A small alanine, surrounded by nonpolar side chains from the binder, sat at the centre of this site on the multi-ubiquitin domain-containing protein of Mesorhizobium.

The target sequence: MSGKYEFRYGDTKVDSDQEFMTGAQIKAAIKTLVPAFDPSQDLVLEGRGNDADQVITDDQSVDLSHKHGGPKQFFSRPPTNFGGRA

The starting design, a 91-residue minibinder: SDEELKQLIAAYEEMAKKGLMTTESKKEFIREIVRKAAPGVSEKDVVRFADLYVKQSEEMGLSAEDFVVAANVMANAVKKGKFYEMLRKLQ

That alanine, A28, belonged to a target helix running from A24 to L33, which the binder covered mainly with its third and fourth helices. The fourth also reached the target's D15 and D17, on a neighbouring strand and loop. Nothing was measured in a lab: structures and outcomes alike were computed. Each variant was built on the current lead, initially the starting design.

Re: V73Y, the variant was predicted to bind far more loosely. The binder's V73, on helix 4, had rested against target A29, and with tyrosine there the binder could not be placed with confidence. A large ring probably did not fit where valine lay so close to the target helix. Valine stayed.

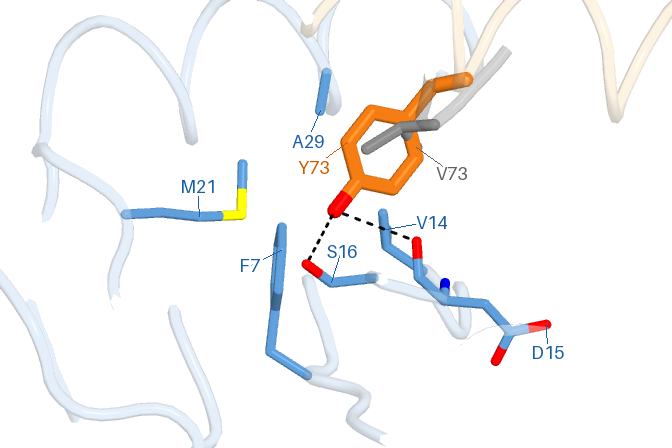
V73Y, with the old side chain in gray, the new one in orange, and target residues including V14, M21 and A29 in blue. Dashes in these pictures mark polar contacts in a single prediction; a bond that most other predictions lack is treated as absent in the text.

My read on N76R was a large loss in predicted affinity. The binder's N76, also on helix 4, had hydrogen-bonded to target D17 and the backbone of D15. Arginine might seem suited to these acidic neighbours, but it gave no reliable complex, suggesting that the geometry of the amide mattered more than added charge. It was dropped.

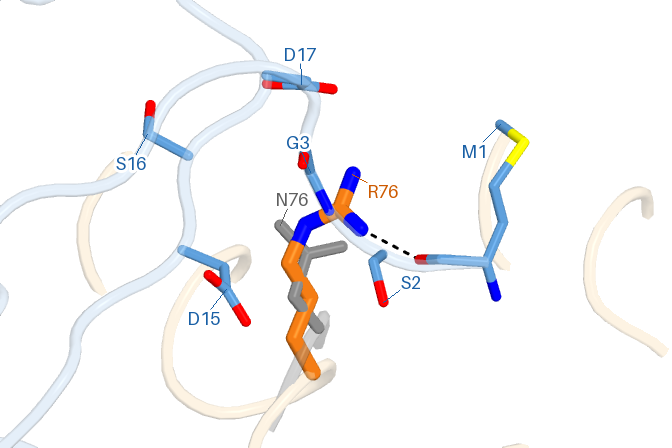
N76R beside target D15, S16 and D17.

With the current lead as the baseline, Q56W sharply lowered computed affinity. Q56, on binder helix 3, had lain against target K31, whereas the tryptophan variant found no convincing placement. A rigid indole may have been unable to follow the lysine as a flexible, polar glutamine could. The lead was unchanged.

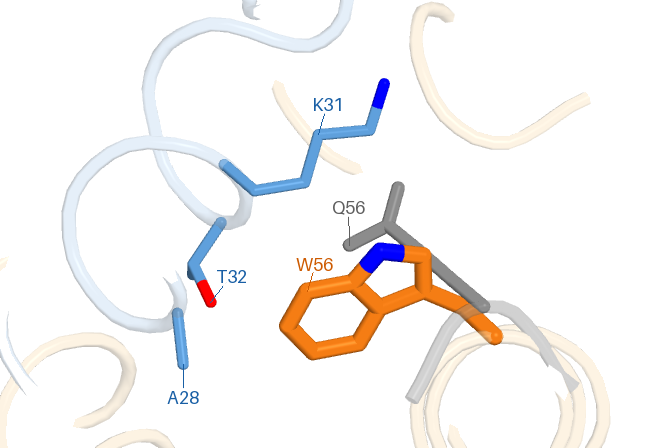
Q56W with target A28, K31 and T32.

As for D66F, modelled binding was much weaker. D66, early in binder helix 4, had both touched and hydrogen-bonded to target Q25. Phenylalanine cannot make that bond, and leaving the target's amide without its partner may explain why the docking became uncertain. Aspartate was retained.

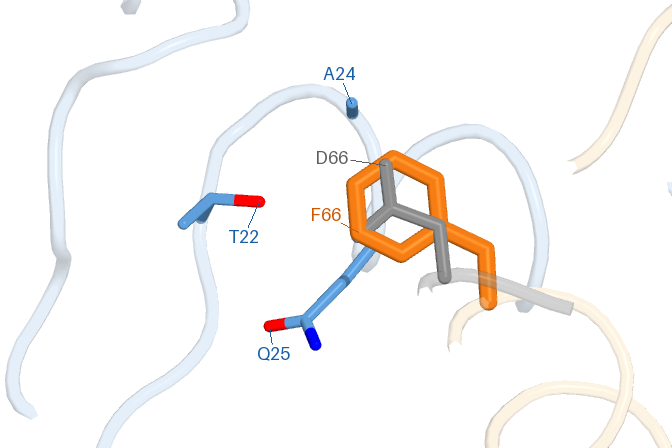
D66F near target T22, A24 and Q25.

I read V69T as a loss in expected affinity. V69, on binder helix 4, had nestled against target Q18 and Q25. Threonine has nearly the same shape but trades a methyl for a hydroxyl, so the lack of a dependable bound structure pointed to a need for nonpolar surface here. The variant was set aside.

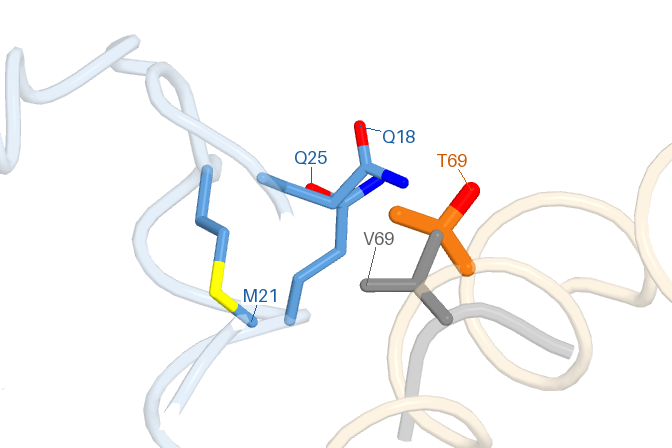
V69T among target Q18, M21 and Q25.

Against the current lead, Q56K greatly reduced predicted affinity. The binder's glutamine had leaned on target K31, and with lysine in its place no trustworthy arrangement emerged. Repulsion between neighbouring positive charges was plausible, although the failure of uncharged tryptophan suggested that losing glutamine was costly in itself. The starting design remained the lead.

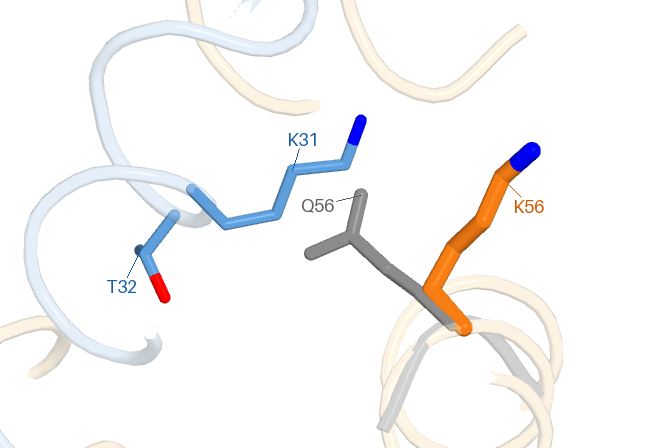
Q56K next to target K31 and T32.

Re: N72Q, the variant was predicted to bind more tightly. On binder helix 4, N72 had hydrogen-bonded to target D17. Glutamine instead bonded to target S16 and the backbone of D17 and lay against both residues, while the binder's V69 picked up target M21. The extra methylene apparently gave the amide a more useful reach. This variant became the current lead.

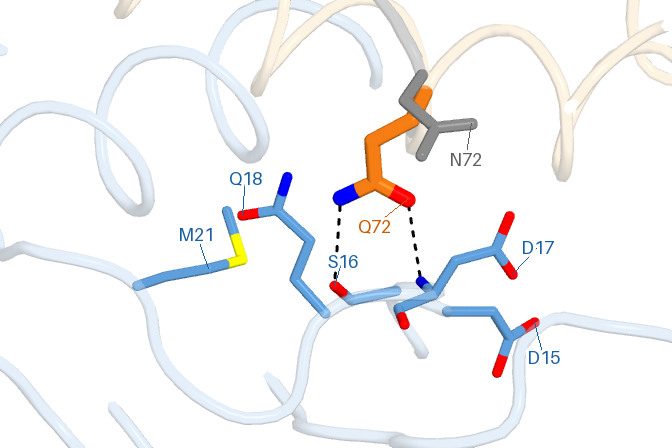
N72Q with target S16, D17, Q18 and M21.

My read on Q56R was a drop in modelled affinity. Where the binder's glutamine had contacted target K31, arginine held no lasting contact with the target. A positive side chain may have turned away from the lysine, giving up the packing that glutamine supplied. It was not carried forward.

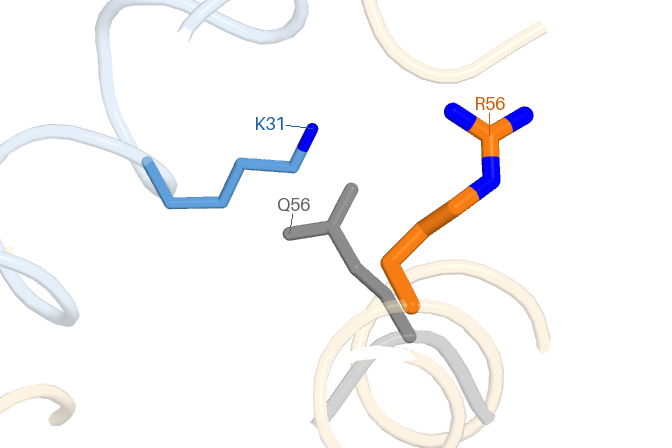
Q56R beside target K31.

Relative to the current lead, N76S lowered computed affinity by a wide margin. The binder's asparagine had linked target D17 and the D15 backbone, and serine left the binding mode unresolved. Serine can form hydrogen bonds but was probably too short to make these. With arginine also disfavoured, the position seemed to need asparagine's particular length and shape, and N76 stayed.

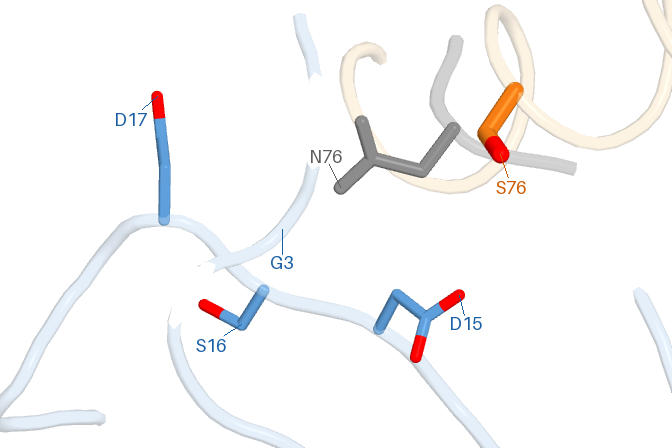
N76S near target G3, D15, S16 and D17.

As for A11F+K44E, the pair was predicted to tighten binding. Neither position, on binder helices 1 and 3 respectively, made a persistent target contact before or after, so the contacts did not explain the gain. An effect on the binder's own fold or charge was possible, but neither substitution could be credited alone. Both joined N72Q in the current lead.

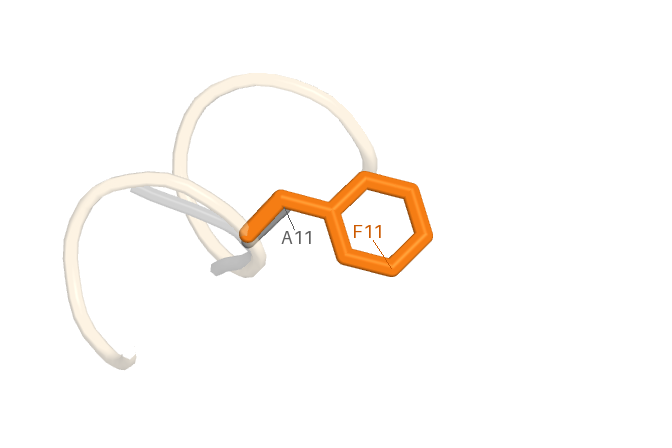
A11F, with no target residue close enough to be drawn.

I read Y53S+V69T as a large loss in expected affinity. Y53, on binder helix 3, had lain against target T32 and hydrogen-bonded to it, while serine made no regular contact. The binder's T69 kept target Q25 but lost Q18 and M21, and its V73 gained target L33. V69T had already been unfavourable alone in the starting design, so the share owed to Y53S was unclear. Neither was kept.

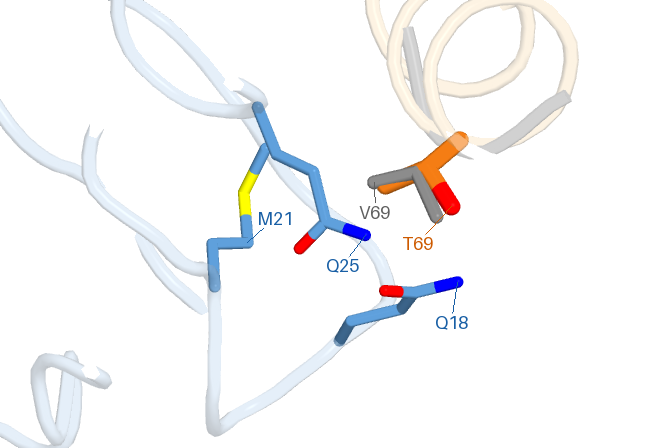
V69T, one substitution of the pair, with target Q18, M21 and Q25.

With the updated lead as the baseline, a repeat of Q56R lowered predicted affinity. The binder again gave up its contact with target K31 and gained no stable replacement. The added A11F+K44E had evidently not made arginine acceptable, and glutamine was retained.

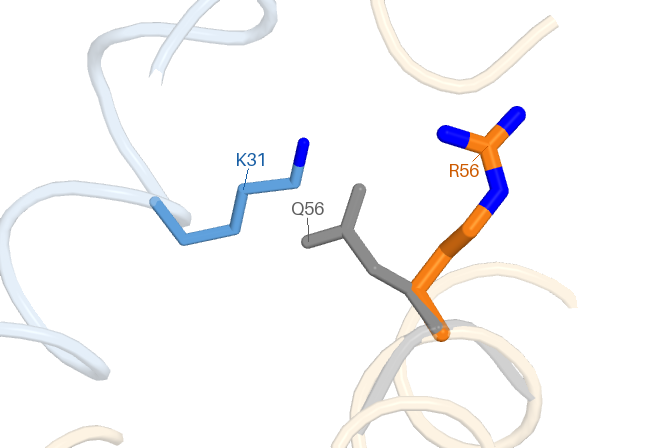
The repeated Q56R substitution beside target K31.

Re: S57L, the variant was modelled as binding far more tightly. S57, on binder helix 3, had made no consistent target contact, and leucine only grazed target K31 and T32. Elsewhere, the binder's Q56 gained target P35 and its V73 lost target S16. These modest changes hardly accounted for so large a gain. Leucine favours helices and may have filled space at the interface, steadying its neighbours. S57L entered the current lead.

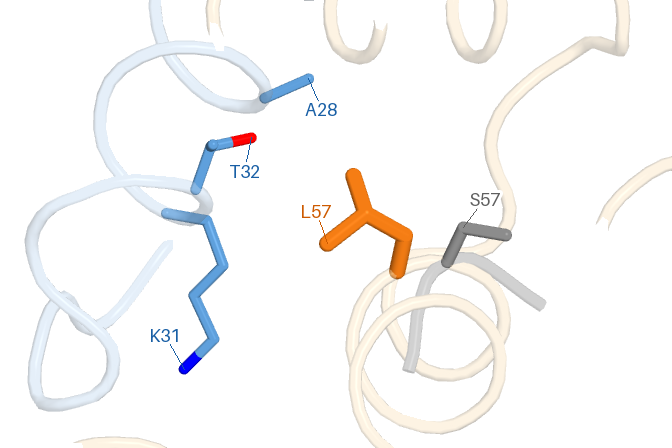
S57L with target A28, K31 and T32.

My read on M60D+Q72W was a steep fall in computed affinity. M60, on binder helix 3, had spread across target K27, A28, K31 and P39, whereas the binder's Q72 by now only brushed target D17 and Q18. The variant yielded no credible complex. Aspartate probably could not replace methionine's nonpolar coverage despite the nearby lysines, but tryptophan's bulk may also have contributed. Both were discarded.

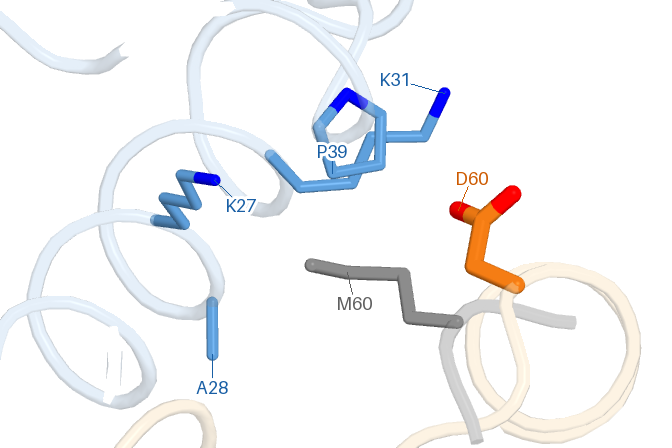
M60D among target K27, A28, K31 and P39.

Compared with the current lead, L57V+L62S greatly lowered predicted affinity. At binder position 57, valine kept a faint contact with target T32 but no longer reached K31. L62, in the binder loop between helices 3 and 4, had pressed against target A28, which serine merely skimmed. Both substitutions removed nonpolar bulk beside the target helix, a likely cause, though their effects could not be separated. Both leucines stayed.

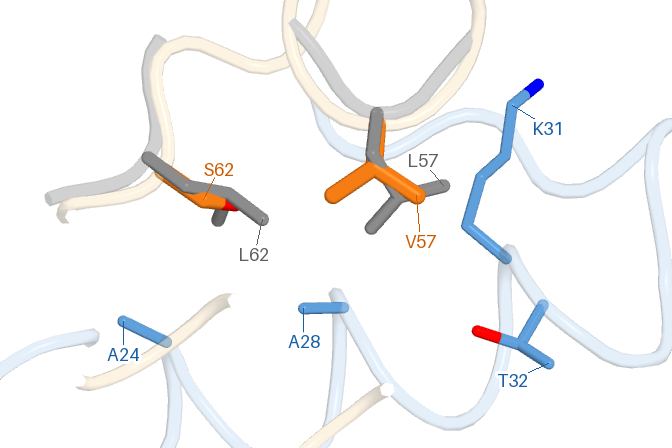
L57V+L62S near target A24, A28, K31 and T32.

As for Y53T+K79I, the variant was predicted to bind about as well as the current lead. The binder lost Y53's contacts with target T32 and Q56's hydrogen bond to the target's K31 backbone. On binder helix 4, position 79 exchanged a hydrogen bond to target S2 for packing against M1. Meanwhile the binder's L57 settled onto target T32 and its L90 reached target P35. New nonpolar contacts may have offset the lost bonds, and the lead did not change.

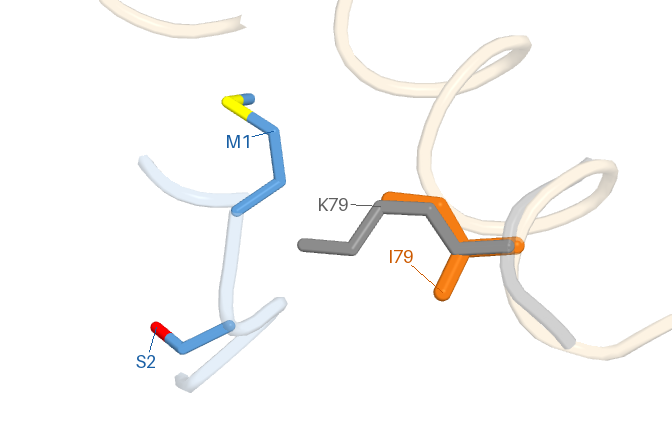
K79I beside target M1 and S2.

I read M86R as a loss in modelled affinity. M86, on binder helix 5, had rested on target L33. Arginine kept that contact and added a hydrogen bond to the L33 backbone, and the binder's V73 also reached L33, so the contacts alone did not explain the result. Placing a charge against leucine may have cost more than the bond returned. Methionine was kept.

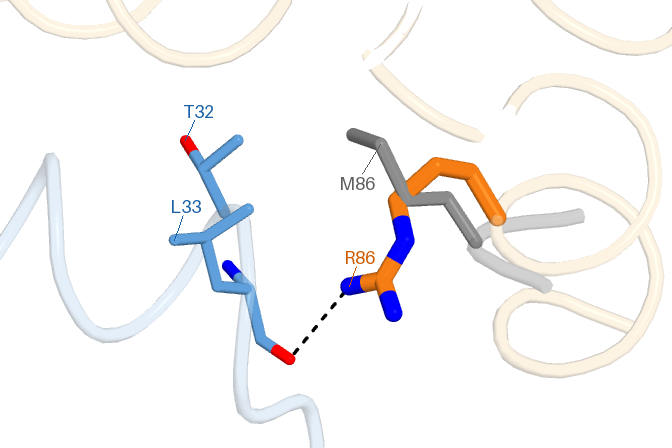
M86R next to target T32 and L33.

With the current lead as the baseline, K79E left expected affinity about where it was. The binder's lysine had hydrogen-bonded to target S2, while glutamate only just reached M1, and the binder's N76 lost its bond to target D17. Tolerance of a charge reversal suggested that contact with the target's N-terminus contributed little. The substitution was not adopted.

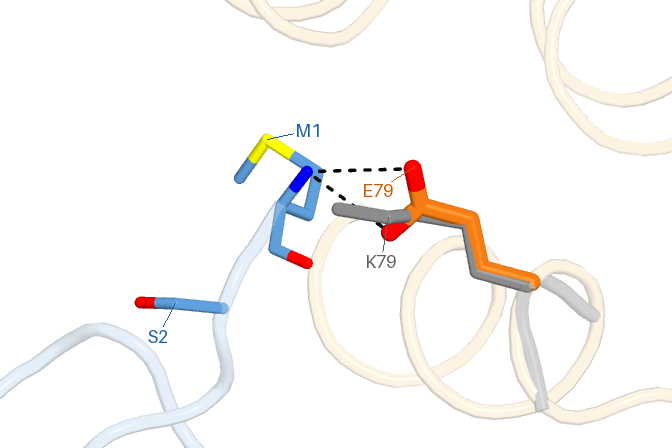
K79E with target M1 and S2.

The best design overall carried A11F+K44E+S57L+N72Q. It had a confidently modelled interface and was predicted to bind far more tightly than the starting design.

Its sequence: SDEELKQLIAFYEEMAKKGLMTTESKKEFIREIVRKAAPGVSEEDVVRFADLYVKQLEEMGLSAEDFVVAAQVMANAVKKGKFYEMLRKLQ

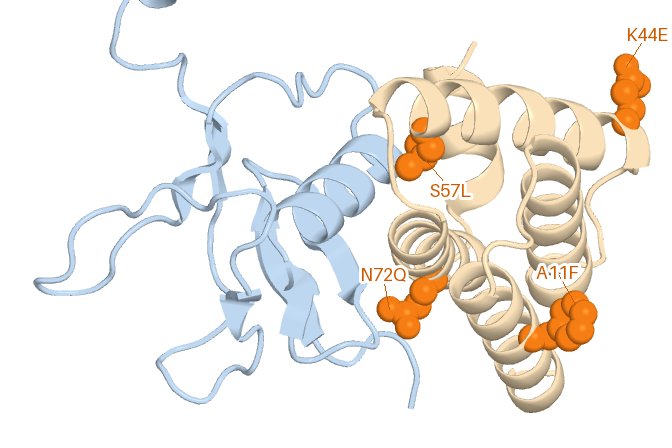
The whole final complex, with the target in pale blue, the binder in pale orange, and the side chains that differ from the start as orange spheres.

The predictions favoured a binder that covered the target helix with aliphatic side chains and methionines. The binder's M60 spanned target K27, A28, K31 and P39, its L62 and A70 met A28, its V73 met V14 and A29, its M74 met T32, and its M86 met L33. Leucine was strongly preferred to serine at binder position 57, and valine to threonine at 69. The case for M60 and L62 rested on paired substitutions, and A70 and M74 were never varied.

Around that core, the predictions favoured polar side chains of well-matched length: the binder's Q56 against target K31, D66 against Q25, and N76 against D17 and the D15 backbone. Glutamine was preferred to asparagine at binder position 72, although its contacts later faded. The binder's K80 formed a salt bridge with target D15 and its K89 lay on target P35, both untested. Binder position 79 was permissive, and Y53 could be given up in the one variant that also carried L57 and I79. A11F+K44E helped as a pair without steady contact with the target.

The changes to avoid, by these predictions, were aromatic bulk at binder positions 56, 66 and 73, positive charge at 56, 76 and 86, a shorter side chain at 76, and polar replacements within the nonpolar core. Fit appeared to count for more than simply placing an opposite charge near a charged target residue.